Scientist: What is the target, and where does the binder sit on it?

Colleague: It is the toxin CcdB from Sphingomonas. The site is mostly loops and strands, with exposed aromatic and aliphatic side chains. The structures and binding effects here are all computed, not measured, and may be mistaken.

Scientist: The target sequence is MAQFDVYRVPSTGGLAVDVQSDLLNHLRTRLVIPLLEGTDSDWPMPRLAPKVEVDGKLFTLATPFMIGVPLAELGGVAGSLSGQGYEIMAAVDVLLTGI

The starting design, an 87-residue minibinder, is SKIEASVKEEREKLAEAEKLVAGTDSEELKELLGMLRPIFKAFKKLADKALAMKDKRKKDFAKFFLSNQHNTFLAWYNLIKAKVAAQ

Backbone model:
């Protein structure tokens, strides 16, 4: 369990990226953002909803859908987005501050 | 069901927002509407999946995601309504 790990979410059949600090790994929930497949669902505001890549496949970071999820509802790790960590946290900042 | 009612509500509110924004020349409102459309599409896709689920535990937790996404839709819709009213 590390910040920017990508989890499978069994209840949705999709992926979500963990954006919670590693300093808070003792909590029973993780703050995650769903990753939406398909460029047909192009989201405007690319700073808020950037594209991210997991195993060569593009996803939309659906930052407005950020949600706390109990650890029991997270599946296996499908990858890591630590290489895009700055861009992801910038998107979170847009959500929180408007800029 | 509550899921079906929410789909109907979102579809109706999106149609209303489309009409309201079409009556303006505001690029800001067009951009906000551009967010509302994919938010509805994502909600509808998960709603359809959840309605087809047979596993009660998975379905109940999918409803948790759906509730969050529905509240997000309403927040963006309400923002559009407020900005149209301020025109």
């Amino acid at each position: 369990m590390a910040q920017f790990d990508v989890y499978r979410v069994p209840s949705t059949g999709g992926l979500a990226v963990d954006v919670q600090s590693d300093l808070l790994n003792h909590l029973r929930t993780r703050l995650v953002i769903p990753l939406l497949e398909g460029t047909d669902s192009d989201w405007p505001m690319p700073r808020l909803a950037p594209k991210v890549e997991v195993d060569g496949k593009l996803f939309t970071l659906a930052t407005p859908f950020m949600i706390g999820v109990p650890l029991a509802e997270l599946g296996g790790v499908a990858g890591s987005l630590s290489g895009q960590g700055y861009e992801i946290m910038a998107a979170v900042d847009v959500l929180l501050t408007g800029i | 069901s509550k899921i079906e009612a929410s789909v109907k509500e979102e579809r109706e509110k999106l149609a209303e927002a489309e009409k309201l924004v079409a009556g303006t020349d505001s690029e800001e409102l067009k951009e906000l509407l551009g967010m509302l459309r994919p938010i509805f599409k994502a909600f509808k896709k998960l709603a359809d999946k959840a309605l087809a689920m047979k596993d009660k535990r998975k379905k109940d937790f999918a409803k948790f995601f759906l509730s969050n996404q529905h509240n997000t839709f309403l927040a963006w819709y309400n923002l559009i309504k407020a900005k149209v009213a301020a025109q």

How do they meet?

Colleague: The binder's second helix lies against target Trp43, Pro44 and Met45 and reaches Phe65 and Thr12. Its third helix covers target Pro64, Phe65, Ile67, Val69 and Pro70. Both chains have a Phe65, so I will specify which. Each candidate carries substitutions in the incumbent, the best binder so far.

Scientist: Following Pro38Ala and Trp76Phe, how does the binder compare with the starting design?

Colleague: It is predicted to bind better and becomes the incumbent. Ala38 keeps proline's contact with target Trp43, and alanine suits a helix better. Trp76 lay against target Met45 and Leu48, whereas Phe76 only grazes Pro64. The contacts show no obvious gain, and either substitution could be responsible.

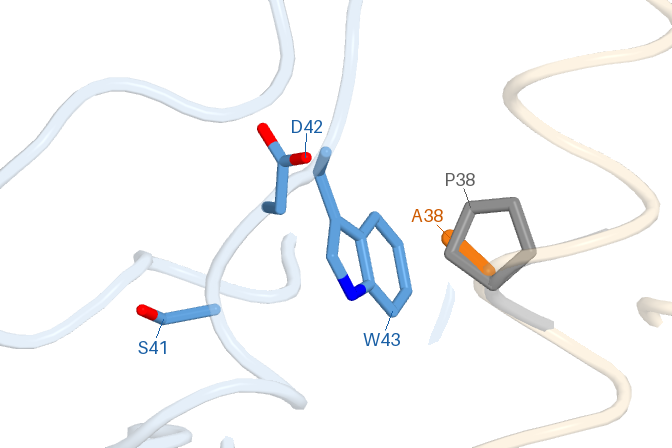
Pro38Ala near target Asp42 and Trp43, with the old side chain gray, the new one orange and target residues blue. In every panel, a dashed line is a polar contact in that particular model; the text counts only contacts that most of the models share.

Scientist: Would the Ala42Gly, Ala62Tyr candidate bind less well than the incumbent?

Colleague: Yes, far less well in the prediction, with no reliable placement on the target. Glycine removes the methyl group that met target Phe65 and may loosen the helix. Ala62 only brushed target Ser11, but tyrosine may be too large there.

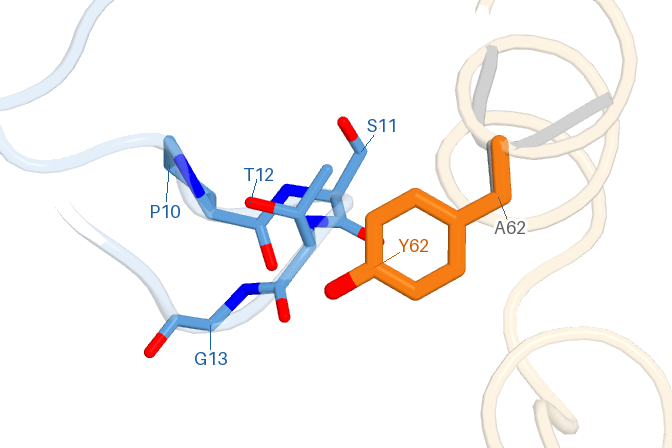
Ala62Tyr, laid onto the earlier design's pose, near target Pro10, Ser11 and Thr12.

Scientist: Does the Lys41Asn, Phe64Ile candidate hold on more tightly?

Colleague: Seemingly not; its predicted grip stays similar, so the incumbent stands. Lys41 hardly reached target Asp40, and Asn41 finds no lasting partner. Ile64 only skims target Ile67, where phenylalanine rested, which suggests that ring is dispensable.

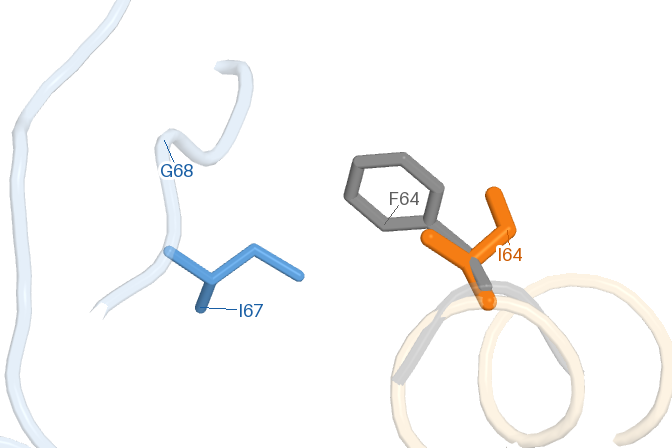
Phe64Ile beside target Ile67 and Gly68.

Scientist: How does binding compare after Leu46Arg and Ala62Gly?

Colleague: It is predicted to be much worse, and the binder's position becomes uncertain. Arginine puts a charge where leucine lay against target Thr12, while glycine gives up alanine's light touch on Ser11 and its helical preference. Either could hurt.

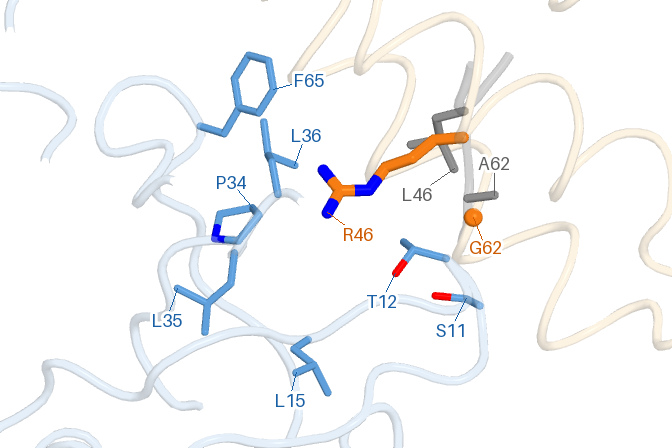
Leu46Arg and Ala62Gly near target Ser11, Thr12, Leu36 and Phe65.

Scientist: Would Ala38Ser with Ala42Gly weaken binding?

Colleague: Yes, greatly, by the prediction, and no dependable complex emerges. The alanines faced target Trp43 and Phe65. Adding a hydroxyl to one and stripping the other's methyl plausibly leaves those rings a poorer nonpolar surface.

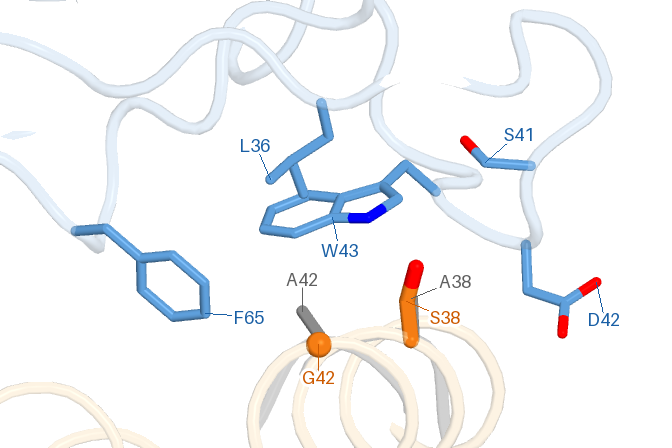
Ala38Ser and Ala42Gly near target Trp43 and Phe65.

Scientist: Do Met35Trp and Ala62Tyr tighten the hold?

Colleague: Apparently not; the modelled grip loosens sharply, with no settled arrangement. Flexible Met35 fitted along target Trp43, Pro44 and Met45, which a rigid indole may not manage. But Tyr62, by target Ser11, was also in an earlier losing pair, so I cannot single out the tryptophan.

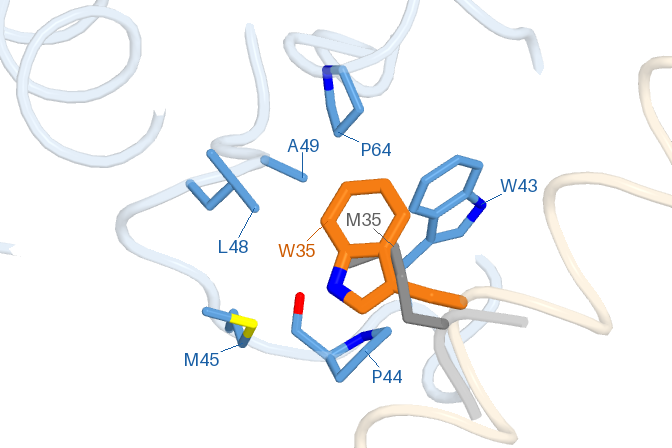
Met35Trp beside target Trp43, Pro44 and Met45.

Scientist: Following Ala38Ile and Asn68Glu, how does the candidate compare?

Colleague: It is expected to bind far worse, and its placement is unresolved. Isoleucine may crowd target Trp43. Asn68 touched target Ile67 and hydrogen-bonded to the backbone of target Phe65; glutamate is longer, charged and unable to donate a hydrogen bond from its side chain.

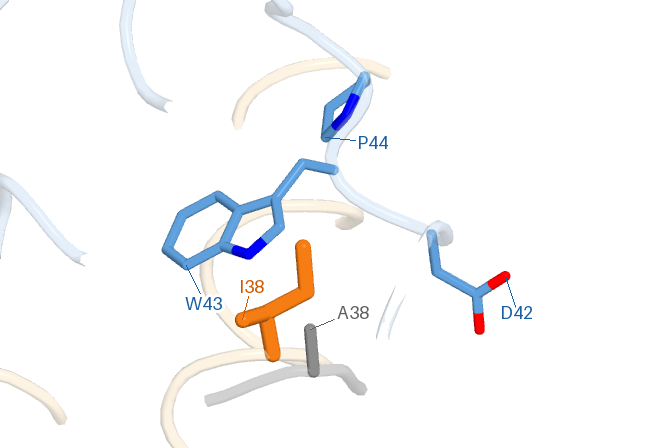
Ala38Ile near target Asp42, Trp43 and Pro44.

Scientist: Would the Leu46Tyr, Phe65Leu candidate bind less well?

Colleague: Yes, it is predicted to be weaker, without a trustworthy bound structure. Tyrosine adds bulk where leucine met target Thr12. The binder's Phe65 contacted target Val9, Thr12, Ile67 and Val69, and leucine changes the shape presented there. Their separate effects are unknown.

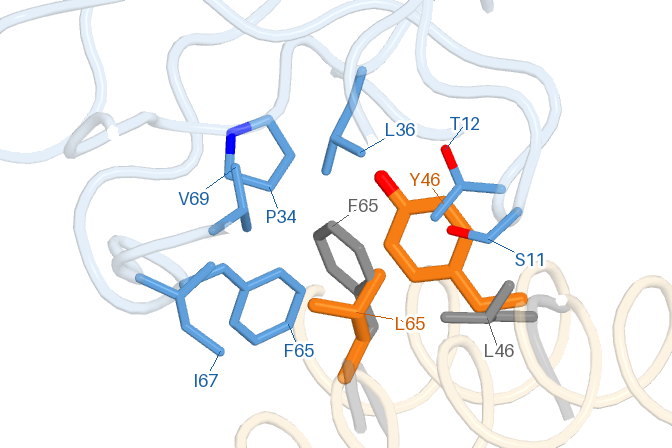
Phe65Leu and Leu46Tyr near target Thr12, Leu36, Ile67 and Val69.

Scientist: Does the Phe61Ile, Gln69Val candidate grip more firmly?

Colleague: Seemingly not; its computed hold is far looser and its position unclear. Phe61 spanned target Ser11, Val69, Pro70 and Glu73, and Gln69 leaned on target Phe65. Both replacements are shorter and branch near the backbone, so they may fall short of those partners.

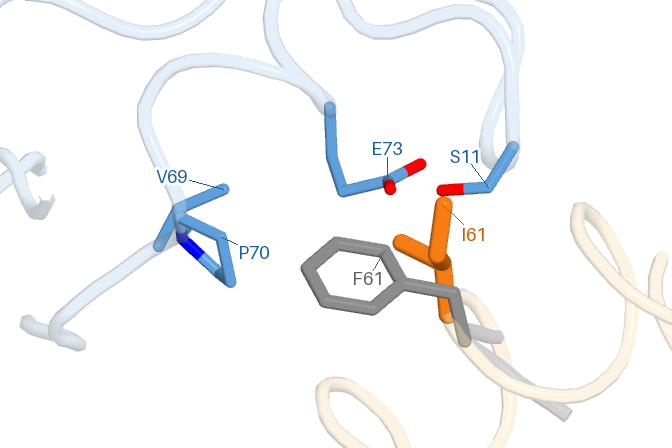
Phe61Ile near target Ser11, Val69, Pro70 and Glu73.

Scientist: How does Phe61Leu alone compare with the incumbent?

Colleague: It binds worse in the prediction, again with no dependable placement. This isolates position 61. Leucine is still hydrophobic, so I infer that the broad, flat ring matters for covering target Val69 and its neighbors.

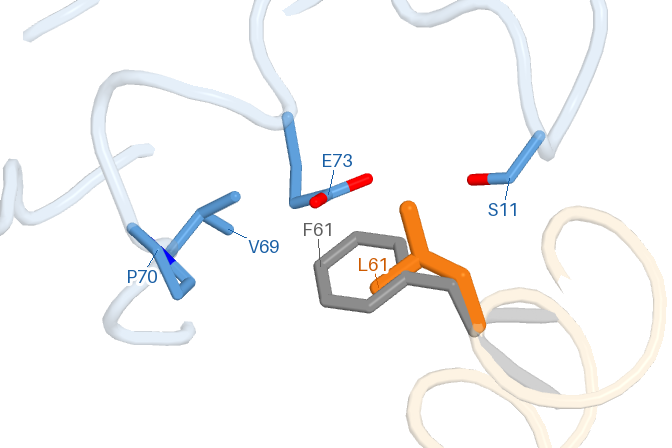
Phe61Leu near target Ser11, Val69, Pro70 and Glu73.

Scientist: Would Glu31Gln with Lys41Leu bind less well?

Colleague: No, about as well by the prediction, and the incumbent stays. Glu31 rested on target Met45, while Gln31 just brushes Pro44 and Met45. Leu41 loses lysine's faint contact with target Asp40. Neither charge seems essential at this edge.

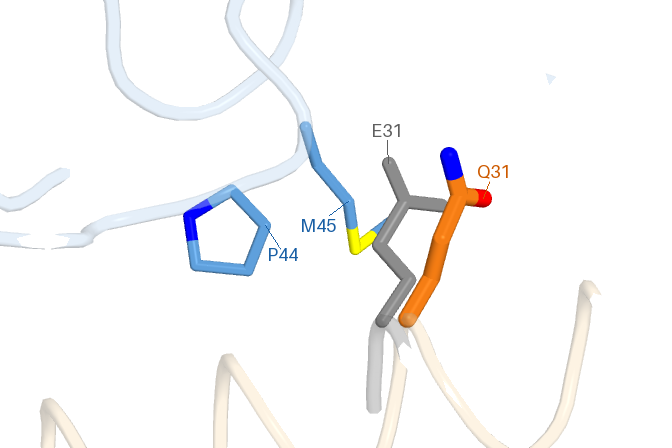
Glu31Gln beside target Pro44 and Met45.

Scientist: Does the Phe64Leu, Thr72Lys candidate hold on more tightly?

Colleague: It seems not; the predicted grip is much weaker, with no clear docking. Thr72 sat against target Pro64 and Phe65, a nonpolar spot where burying lysine would be costly. Phe64 lay on target Ile67, but isoleucine was tolerated in its place, so lysine is the likelier cause.

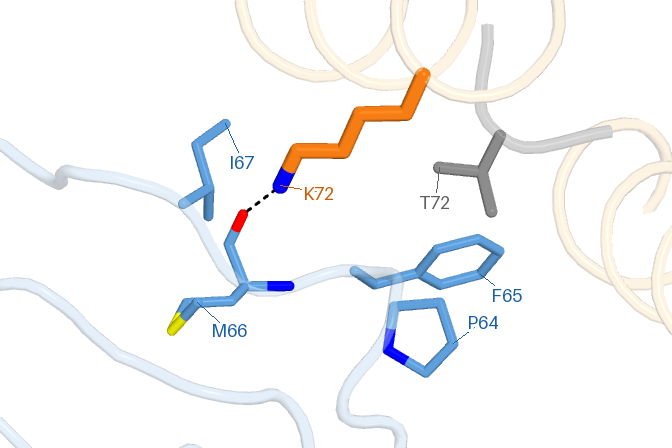
Thr72Lys near target Pro64, Phe65 and Ile67.

Scientist: Following Ala42Gly and Phe65His, where does binding stand?

Colleague: Far below the incumbent's, as computed, and the complex is ill defined. Histidine brings polar atoms toward target Val9, Ile67 and Val69. Glycine again removes the methyl facing target Phe65, and every candidate with Gly42 has fared badly, so histidine's share is unclear.

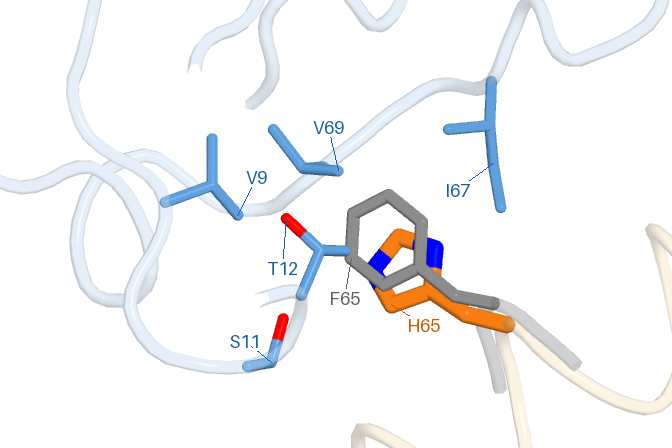
Phe65His near target Val9, Thr12, Ile67 and Val69.

Scientist: Would the Leu46Phe, Phe76Val candidate bind less well?

Colleague: Yes, much less well in the model, with no credible placement. Phe76 had only marginal contact with target Pro64, though it may support the binder's fold. Leu46 lay against target Thr12, and each larger replacement has been in a losing pair, hinting at limited room.

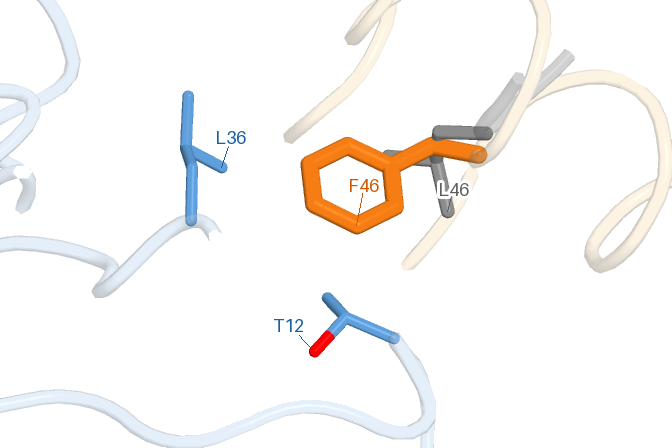
Leu46Phe near target Thr12 and Leu36.

Scientist: Does Phe65Ile alone give a tighter hold?

Colleague: Seemingly yes, much tighter in the prediction, and it becomes the incumbent. Of the ring's partners, target Val9, Thr12, Ile67 and Val69, isoleucine keeps only Ile67, while binder Lys58 now meets target Ser11. Those contacts hardly explain so large a gain. Perhaps a compact side chain lets the helix seat better. Leucine came paired with Leu46Tyr, so it makes no clean comparison.

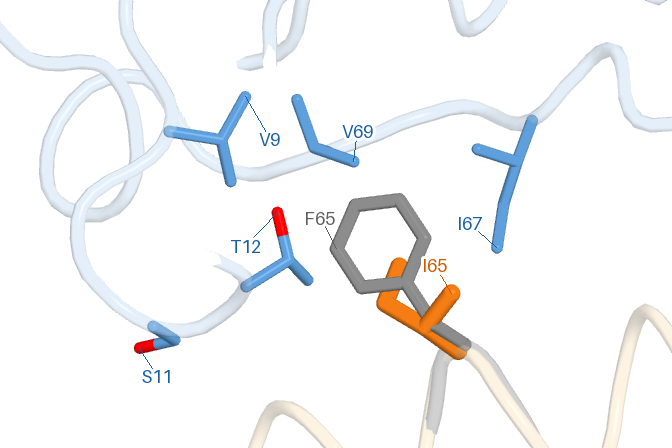
Phe65Ile near target Val9, Thr12, Ile67 and Val69.

Scientist: Following Ala42Val and Phe61Gln, how does the binder compare with this incumbent?

Colleague: It is predicted to bind far worse. Val42 adds target Leu36 and Trp43 to alanine's contact with Phe65, and binder Lys41 reaches target Thr39. Gln61 hydrogen-bonds to target Ser11 and Glu73 but leaves Val69. Binder Ile39 loses target Trp43, Lys58 loses Ser11, and Ile65 shifts from Ile67 to Thr12. The new hydrogen bonds apparently cannot repay the disturbed packing.

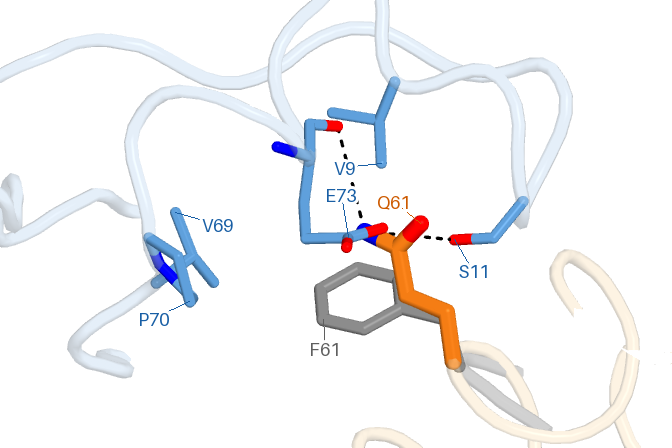
Phe61Gln near target Ser11, Val69, Pro70 and Glu73.

Scientist: Would the Ile39Met, Thr72Ile candidate bind less well?

Colleague: No, it is predicted to bind better, and it takes over as incumbent. Met39 keeps target Trp43 and Phe65 and also reaches Pro64. Ile72 gives up threonine's hydrogen bond to the Pro64 backbone but still covers target Pro64 and Phe65. Binder Phe61 picks up target Pro70, while Ala42 and Ile65 lose their contacts. Fuller nonpolar coverage may explain the gain, though neither substitution is isolated.

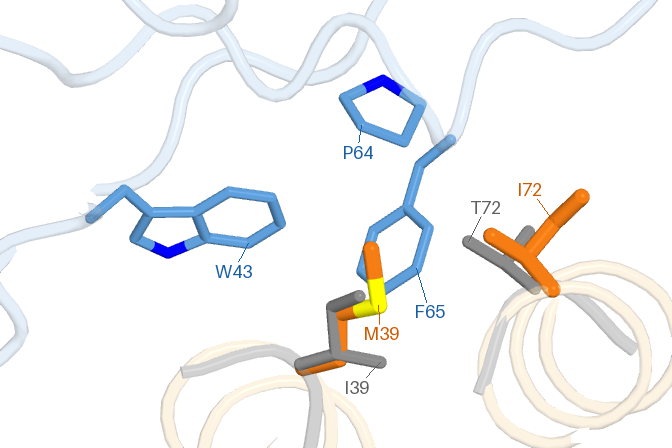
Ile39Met and Thr72Ile near target Trp43, Pro64 and Phe65.

Scientist: Which design is best overall?

Colleague: That one, carrying Pro38Ala, Ile39Met, Phe65Ile, Thr72Ile and Trp76Phe. It is predicted to bind far better than the start, with a confidently modelled interface. Its sequence is SKIEASVKEEREKLAEAEKLVAGTDSEELKELLGMLRAMFKAFKKLADKALAMKDKRKKDFAKFILSNQHNIFLAFYNLIKAKVAAQ

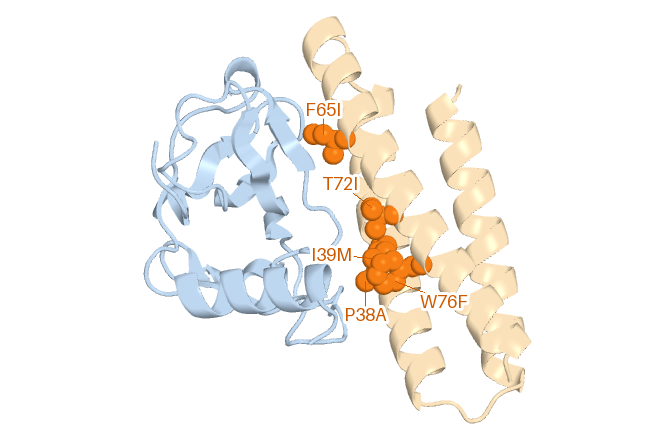
The final complex, with the target pale blue, the binder pale orange and side chains that differ from the start as orange spheres.

Scientist: So what does this target want from a binder?

Colleague: The predictions favor closely fitted nonpolar side chains. Binder Met35, a small Ala38 and a flexible Met39 cover target Trp43, while Met39, Gln69 and Ile72 surround target Phe65. On the other side, Leu46 meets target Thr12, and Lys49 hydrogen-bonds to its backbone. The clearest preferences, from single substitutions, are phenylalanine over leucine at binder position 61, against target Val69 and Pro70, and isoleucine over phenylalanine at 65, although Ile65 ends up without steady target contact. Binder positions 31, 41 and 64 look tolerant.

The predictions also argue for keeping alanine at 42 and 62, and against added bulk at 35, 38 or 46, charge at 46, 68 or 72, and trading the ring at 61 for hydrogen bonds. Those cautions are less certain, because they all come from paired substitutions.